# A minibinder against a Strongyloidea glycosyltransferase family 92 protein

A phenylalanine on a β-strand of the target gives this site its character: it offers a binder both backbone hydrogen bonding and an aromatic ring to lean against. The target is a glycosyltransferase family 92 protein from Strongyloidea, possibly a single domain of it, and the binder has 64 residues. All structures and binding effects here are model predictions, and experiments might show something different.

Target sequence: MRYVQCCTSTNQLLAPKYRLSHCLSPLYGNGPKWLLFAEFIEHYKLMGVEYFYVYVKDIDDYSRRVLYDYVRTGEIETIFLRTNDRPGADYQFAAIHDCLHRSRHHSRYVIFGDLDERIVLSGTATLSDYVT

Starting binder: RSHYIIIIGFDEKPNPVYIKTPDGVKVERKPDGSLVVEMEDYVLVLPKGTSKVIIPKEPIERIR

Modelled complex:
Amino acid sequence: MRYVQCCTSTNQLLAPKYRLSHCLSPLYGNGPKWLLFAEFIEHYKLMGVEYFYVYVKDIDDYSRRVLYDYVRTGEIETIFLRTNDRPGADYQFAAIHDCLHRSRHHSRYVIFGDLDERIVLSGTATLSDYVT
Amino acid sequence: RSHYIIIIGFDEKPNPVYIKTPDGVKVERKPDGSLVVEMEDYVLVLPKGTSKVIIPKEPIERIR
């Protein structure tokens, strides 16, 4: 019996689609984020990240359009959090737990970090080399 | 704000588990195979099948 990738991992193990992905902490607040977000994505793509899980609590309209442009290229996936039922600080933990489950059969390695954080490696090393 | 960037690896062969974390971070393997990562402000419970936990000490840049 062989398992189909979209349904379950219980019958067999499939190779993950991506080697390195990033789980971005939820976007929130009313300030514009599009430039910081675009720079974030392009930085990590250069470092070898292949896919992004982008969590959204709040987002302004212009930044939302930039997100959708990246979704069209197939490089990111957006996950909208249902936030009205929870205290403010819980969103980061909910995103981390959701992303662990979402990514564990889809990516070999995953980075968890915030929009304003960058891993910087010396020399010519990539994050793919660093995590191996 | 988050103090740490965390890198998690998932491998079908989780033994041995590779752990490289700063001194202030404690990692405990539970009997059910999960890992508990205790940081200053956060506790993460990682599922069984986690094969690597890396928290870079440096270099990390903040852009703000």
């Amino acid at each position: 019996m062989r398992y189909v990738q979209c349904c379950t991992s219980t019958n067999q193990l499939l190779a993950p689609k991506y080697r390195l992905s990033h789980c971005l902490s939820p976007l929130y607040g009313n300030g514009p984020k599009w430039l910081l977000f675009a720079e974030f994505i392009e930085h990590y793509k250069l470092m070898g990240v292949e896919y992004f899980y982008v969590y959204v609590k709040d987002i302004d309209d212009y930044s939302r359009r930039v997100l959708y442009d990246y979704v069209r290229t197939g490089e990111i996936e957006t996950i909208f959090l249902r936030t009205n039922d929870r205290p403010g600080a819980d969103y980061q933990f909910a995103a981390i737990h959701d992303c662990l489950h979402r990514s564990r059969h889809h990516s070999r390695y995953v980075i968890f970090g915030d929009l304003d954080e960058r891993i910087v490696l010396s020399g010519t090393a990539t994050l793919s080399d660093y995590v191996t | 704000r988050s103090h740490y960037i965390i890198i998690i690896g998932f491998d079908e062969k989780p033994n041995p588990v590779y752990i490289k974390t700063p001194d202030g971070v404690k990692v405990e393997r539970k009997p059910d195979g999960s890992l508990v990562v205790e940081m200053e402000d956060y506790v993460l419970v990682l599922p069984k099948g986690t094969s690597k936990v890396i928290i870079p000490k440096e270099p990390i840049e903040r852009i703000r």

That phenylalanine is target F112. The binder's first strand runs alongside it, with I6, I8 and F10 pairing with the backbone of target F112, V110 and R108. Near the binder's C-terminus, P59, E61 and I63 pair likewise with target V120, R118 and D116. Each design is built on, and compared with, the current lead, initially the starting binder.

## The first strand and its surroundings

The predicted outcome of I7V with R62P is a greatly destabilized complex. In the current lead, I7 nestles against target I111, Y130 and V131, while R62 forms a salt bridge with target E117. The new design cannot be placed reliably on the target. Valine shortens a hydrophobic contact, and proline removes a charge and suits a strand poorly, so either could be responsible.

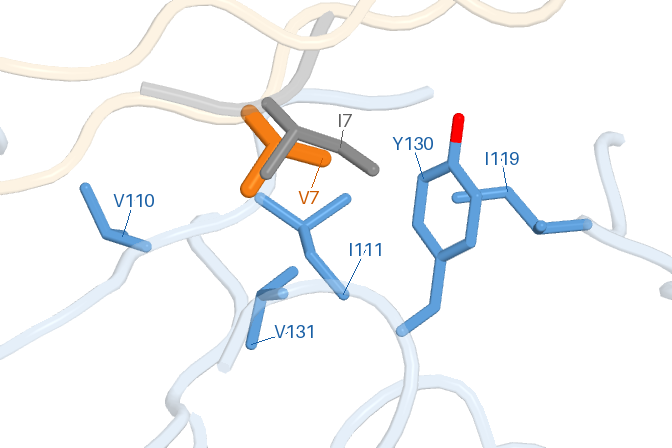
Binder I7V, with the old side chain in gray, the new one in orange, and target residues including I111, Y130 and V131 in blue. In every panel, a dashed line is a polar contact in that particular model; a bond that most other predictions lack is treated as absent in the text.

Basically, E12D with K52E leaves predicted binding about where it is. Binder D12 loses the glutamate's contact with target L13. Binder E52 stays against target Y109 and hydrogen-bonds to it, replacing the lysine's bonds to the backbone of target V131 and T132. These exchanges may roughly cancel, and neither substitution is kept.

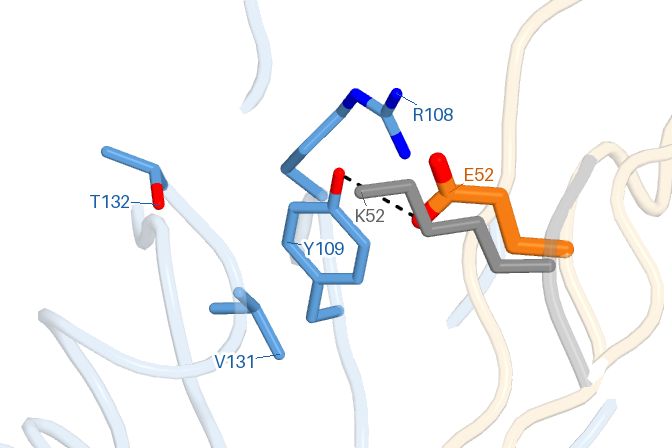
Binder K52E beside target Y109, V131 and T132.

What happens to predicted binding with E12K and I54A is that it drops sharply. No dependable arrangement of the complex emerges, so we have only the old contacts: binder E12 against target L13, and binder I54 against target Y130. Alanine would leave that ring less covered, but the charge reversal could also contribute.

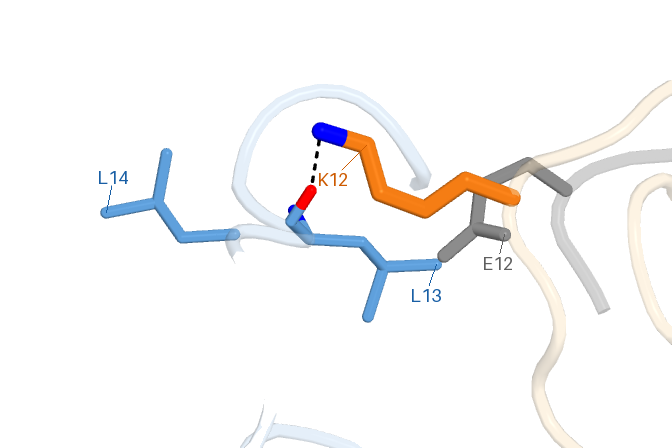
Binder E12K near target L13 and L14.

## The C-terminal tail and the rim

I63K is predicted to destabilize the complex. Like the isoleucine, the lysine lies against target L36, D116 and R118 and keeps the backbone bond to D116. It even adds a salt bridge with target E39. Presumably that ion pair does not repay the cost of putting a charge beside a leucine.

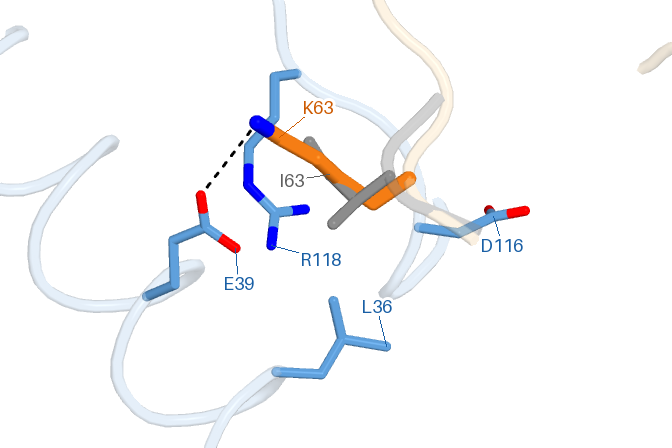
Binder I63K among target L36, E39, D116 and R118.

P14E pushes modelled binding essentially nowhere. Neither proline nor glutamate makes a lasting target contact from this binder loop, which probably explains the indifference. The current lead keeps its proline.

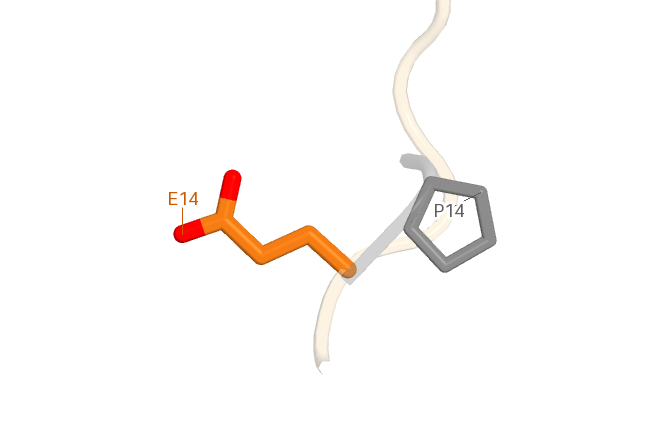
Binder P14E, with the old binder overlaid on the new pose and no target residue near enough to draw.

With K52T, predicted binding stays about level. Threonine gives up the hydrogen bonds to the backbone of target V131 and T132 but still touches target Y109, and binder I54 picks up target V131. The lysine's bonds look dispensable, though replacing it brings no clear advantage.

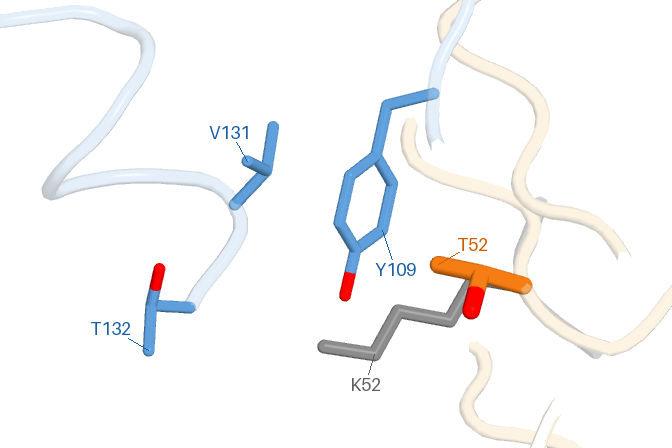
Binder K52T with target Y109, V131 and T132.

The computed outcome of I63F is a complex of much the same stability, and the substitution is not kept. Phenylalanine retains the contacts with target L36, D116 and R118, including the backbone bond. Taken with the lysine result, this suggests that hydrophobic character matters more here than exact shape.

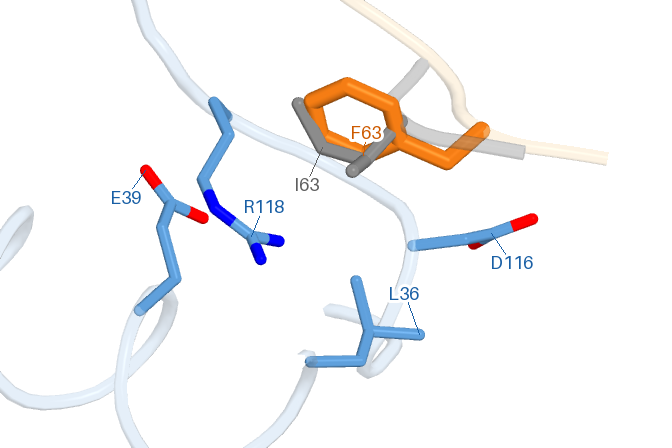
Binder I63F against target L36, D116 and R118.

## The backbone pairings

Basically, Y4N with F10S makes little difference to predicted binding. Binder residue 4 only grazes target F112 in either form. Binder S10 loses the ring's contacts with target R104 and V110 but preserves the backbone pairing with target R108, so the main chain may do much of the work at this end of the strand. Neither change is carried forward.

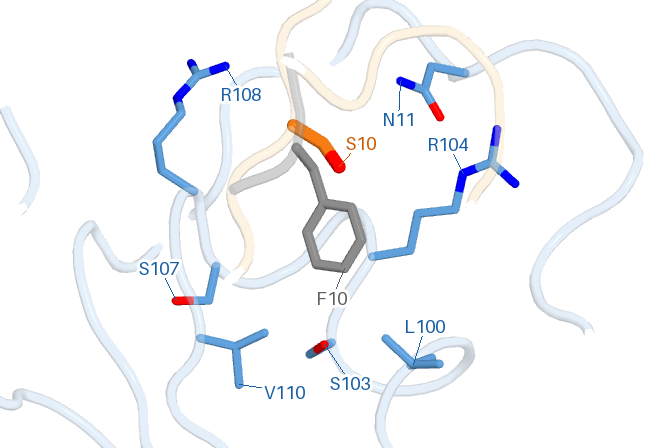
Binder F10S near target L100, R104, R108 and V110.

With I6L and E61K, expected binding goes down. Both backbone pairings survive, and binder L6 adds side-chain contact with target F112, but binder K61 loses the glutamate's contact with target V120. Leucine favors strands less than isoleucine does, and lysine puts a positive charge near target R118. Either is a plausible cost.

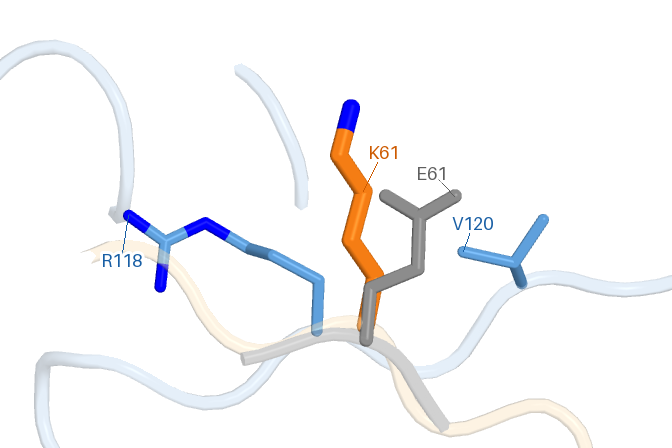
Binder E61K alongside target R118 and V120.

## The helix-facing side and the N-terminus

Y42F with K52N gives a less stable complex in the model. Binder Y42 rests on F93 in a target helix, whereas F42 meets target R2 and I96. Binder N52 has no persistent partner, losing the target Y109 contact that glutamate and threonine both keep. Binder P47 and K48 also let go of target R104, suggesting a wider shift that cannot be assigned to either substitution alone.

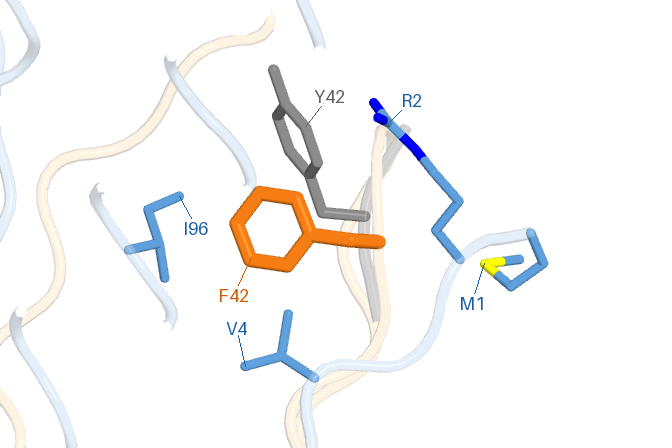
Binder Y42F near target R2 and I96, with the old binder overlaid on the new pose.

S2L with L44R pushes predicted binding steeply downward. In the current lead, S2 brushes target Q92, D114 and E117, and L44 just reaches target I96; the new design has no trustworthy placement. Arginine may be hard to accommodate facing a hydrophobic stretch of helix, although leucine among polar neighbors could hurt too.

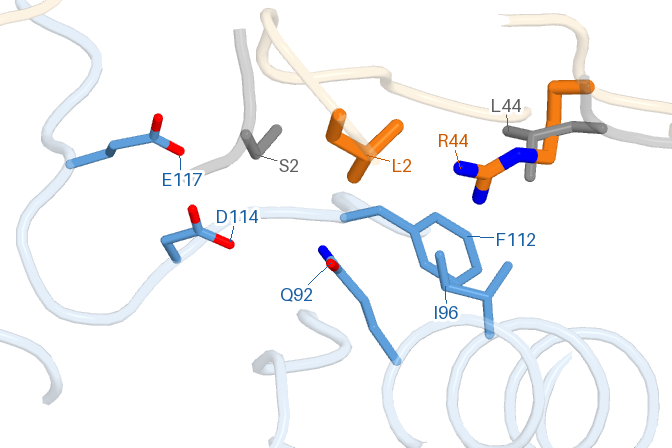
Binder S2L and L44R with target Q92, I96, F112, D114 and E117.

What happens with L44V alone is that computed binding falls. Valine actually sits more snugly against target I96, so the local contact does not explain the result. Elsewhere, binder K52 loses its bond to target T132, and binder P59 eases off target V120, perhaps reflecting a small change in how the binder sits.

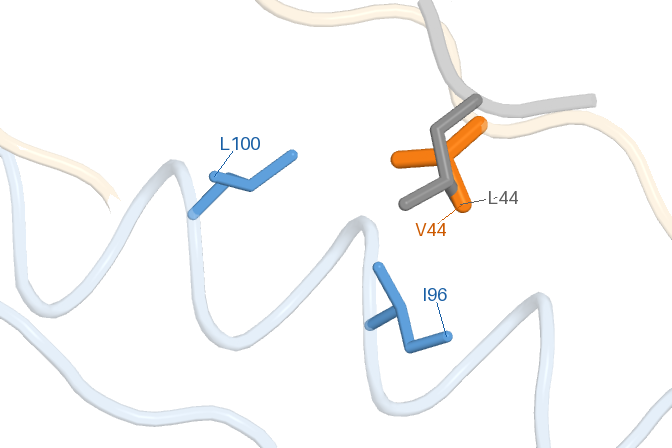
Binder L44V facing target I96 and L100.

The predicted outcome of Y4F is a destabilized complex. Both rings merely skim target F112, and the contacts offer no explanation. Since asparagine is tolerated here alongside F10S, this binder loop position may prefer a polar group.

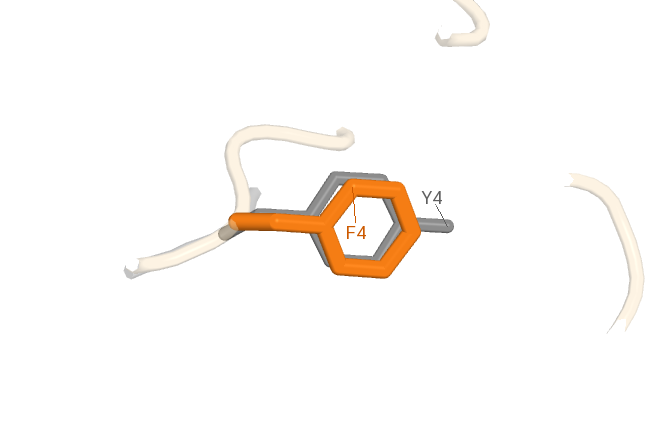
Binder Y4F, with no target residue near enough to draw.

## The patch around target I119 and Y130

Basically, K13N with P56L pushes predicted binding upward. Binder residue 13 has no stable target contact before or after. Binder P56 only approaches target I119 and Y130, whereas L56 settles against I119. Binder I60 also gains target E117, while binder I7 loses target Y130. Better filling of this hydrophobic patch is the likeliest reason, though the leucine is not tested alone. This design becomes the current lead, carrying both substitutions forward.

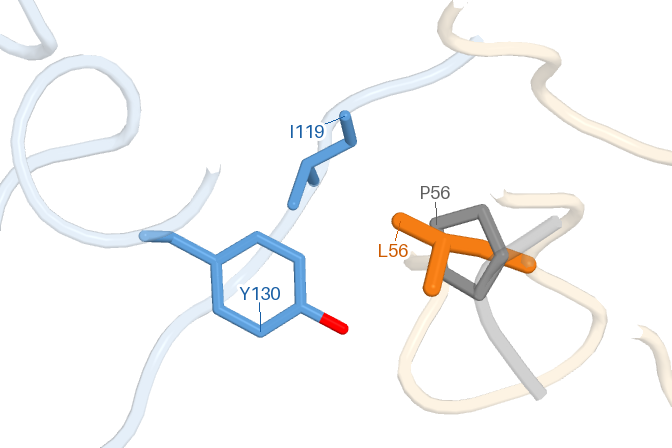
Binder P56L beside target I119 and Y130.

With I7K and S51A, modelled binding falls a long way, and the binder finds no convincing position. In the current lead, I7 lies against target I111 and V131, while S51 has only a glancing contact with target R108. Burying a charge among hydrophobic side chains seems the larger liability.

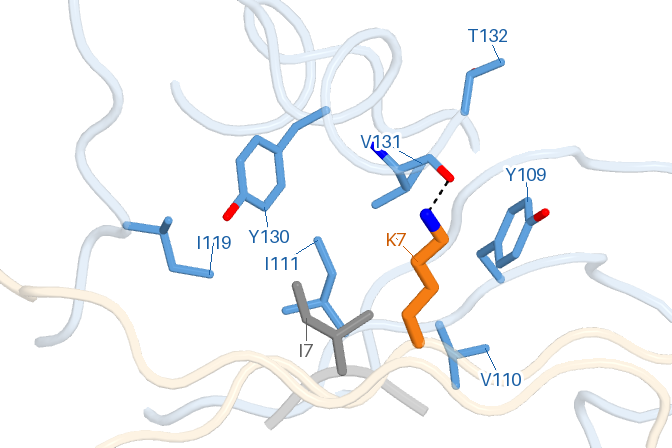
Binder I7K among target I111, I119, Y130 and V131.

I7T with S51R is predicted to destabilize the complex severely, again leaving no reliable contacts to read. Threonine keeps the branched shape but offers a hydroxyl to target I111 and V131, and arginine would sit near target R108, a like charge. Valine, lysine and threonine all accompany large losses, which points to a need for the full isoleucine, although each comes with a second substitution.

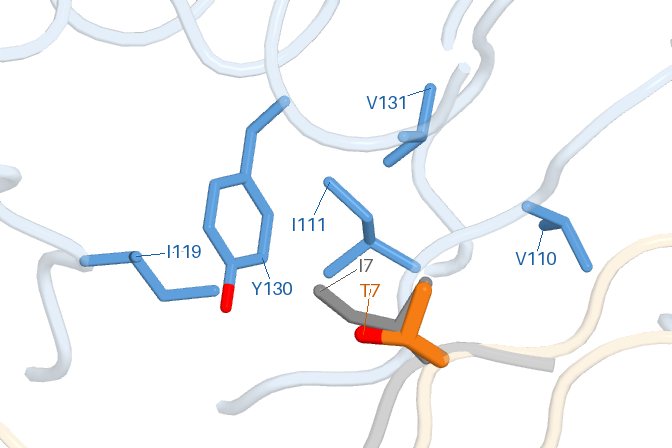
Binder I7T facing target I111, I119, Y130 and V131.

## The edges near target V120 and R104

P59N moves expected binding upward. In the current lead, P59 only skirts target R118, I119 and V120, without the backbone bond it has in the starting binder. Asparagine restores pairing with target V120, plausibly because it has the backbone NH and flexibility that proline lacks. The substitution stands alone, so it earns the credit, and it joins the current lead.

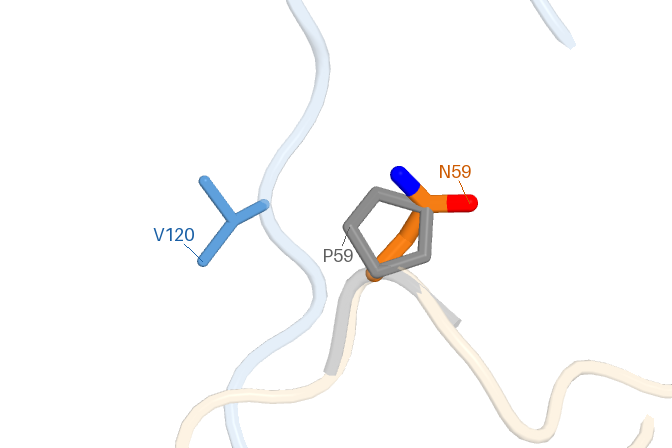
Binder P59N next to target V120.

What happens to predicted binding with E38R and E61D is that it more or less stays put. Binder residue 38 has no consistent target partner either way. Binder D61 keeps the backbone bond to target R118 and the contact with target V120, so a shorter acid apparently serves as well. Neither change is kept.

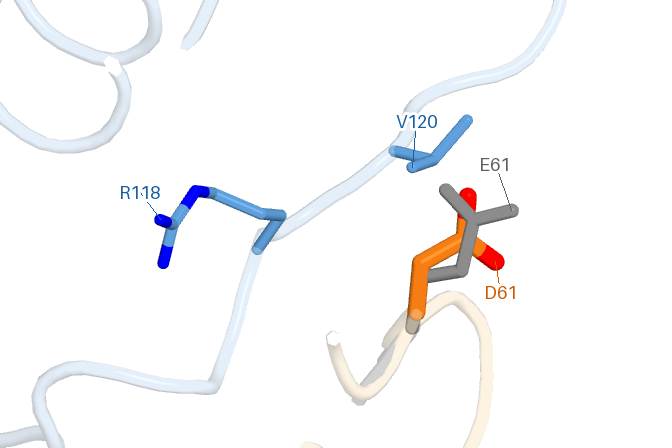
Binder E61D alongside target R118 and V120.

The computed outcome of E12D with T50I is a more stable complex, and both substitutions are kept. Binder residue 12 goes from no lasting contact to a light touch on target R104 and H105, while binder residue 50 makes none in either form. The effect looks indirect: binder I8 and F10 gain target L100, and F10 also reaches target S103, as binder L46 and P47 release target L100 and R104. E12D brings no gain in its earlier pairing with K52E, but the different background prevents crediting T50I alone.

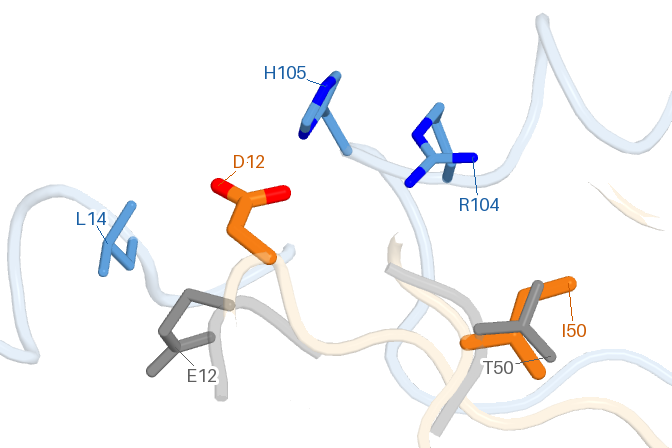
Binder E12D and T50I with target L14, R104 and H105, the old binder overlaid on the new pose.

## The interface as a whole

The best design carries E12D, K13N, T50I, P56L and P59N. It is predicted to bind far better than the starting binder, with a confidently modelled interface.

Final sequence: RSHYIIIIGFDDNPNPVYIKTPDGVKVERKPDGSLVVEMEDYVLVLPKGISKVIILKENIERIR

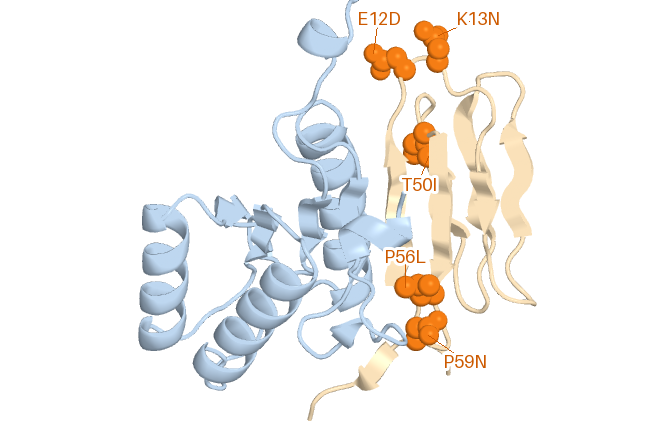
The whole final complex, with the target pale blue, the binder pale orange, and side chains that differ from the start as orange spheres.

The predictions favor a binder that pairs with the target's backbone along both stretches: binder 6, 8 and 10 with target F112, V110 and R108, and binder 59, 61 and 63 with target V120, R118 and D116. Asparagine suits binder position 59 better than proline.

They also favor substantial aliphatic side chains at binder 5, 7, 54 and 56, covering target I119, Y130 and V131. Binder I8, F10, Y42 and L44 meet the target helix running from F93 to R104, although serine appears tolerated at 10. The binder's tail does well with an acid at 61, arginine at 62 to pair with target D116 and E117, and a hydrophobic residue at 63 against target L36. Binder 52 accepts several side chains that keep touching target Y109.

The single substitutions argue against lysine at binder 63, valine at 44 and phenylalanine at 4. The paired ones warn, less conclusively, against anything smaller or more polar at binder 7, alanine at 54, arginine at 44 and proline at 62. Overall, the predictions reward keeping the backbones paired and the hydrophobic surfaces covered, and an added salt bridge is no guarantee of a gain.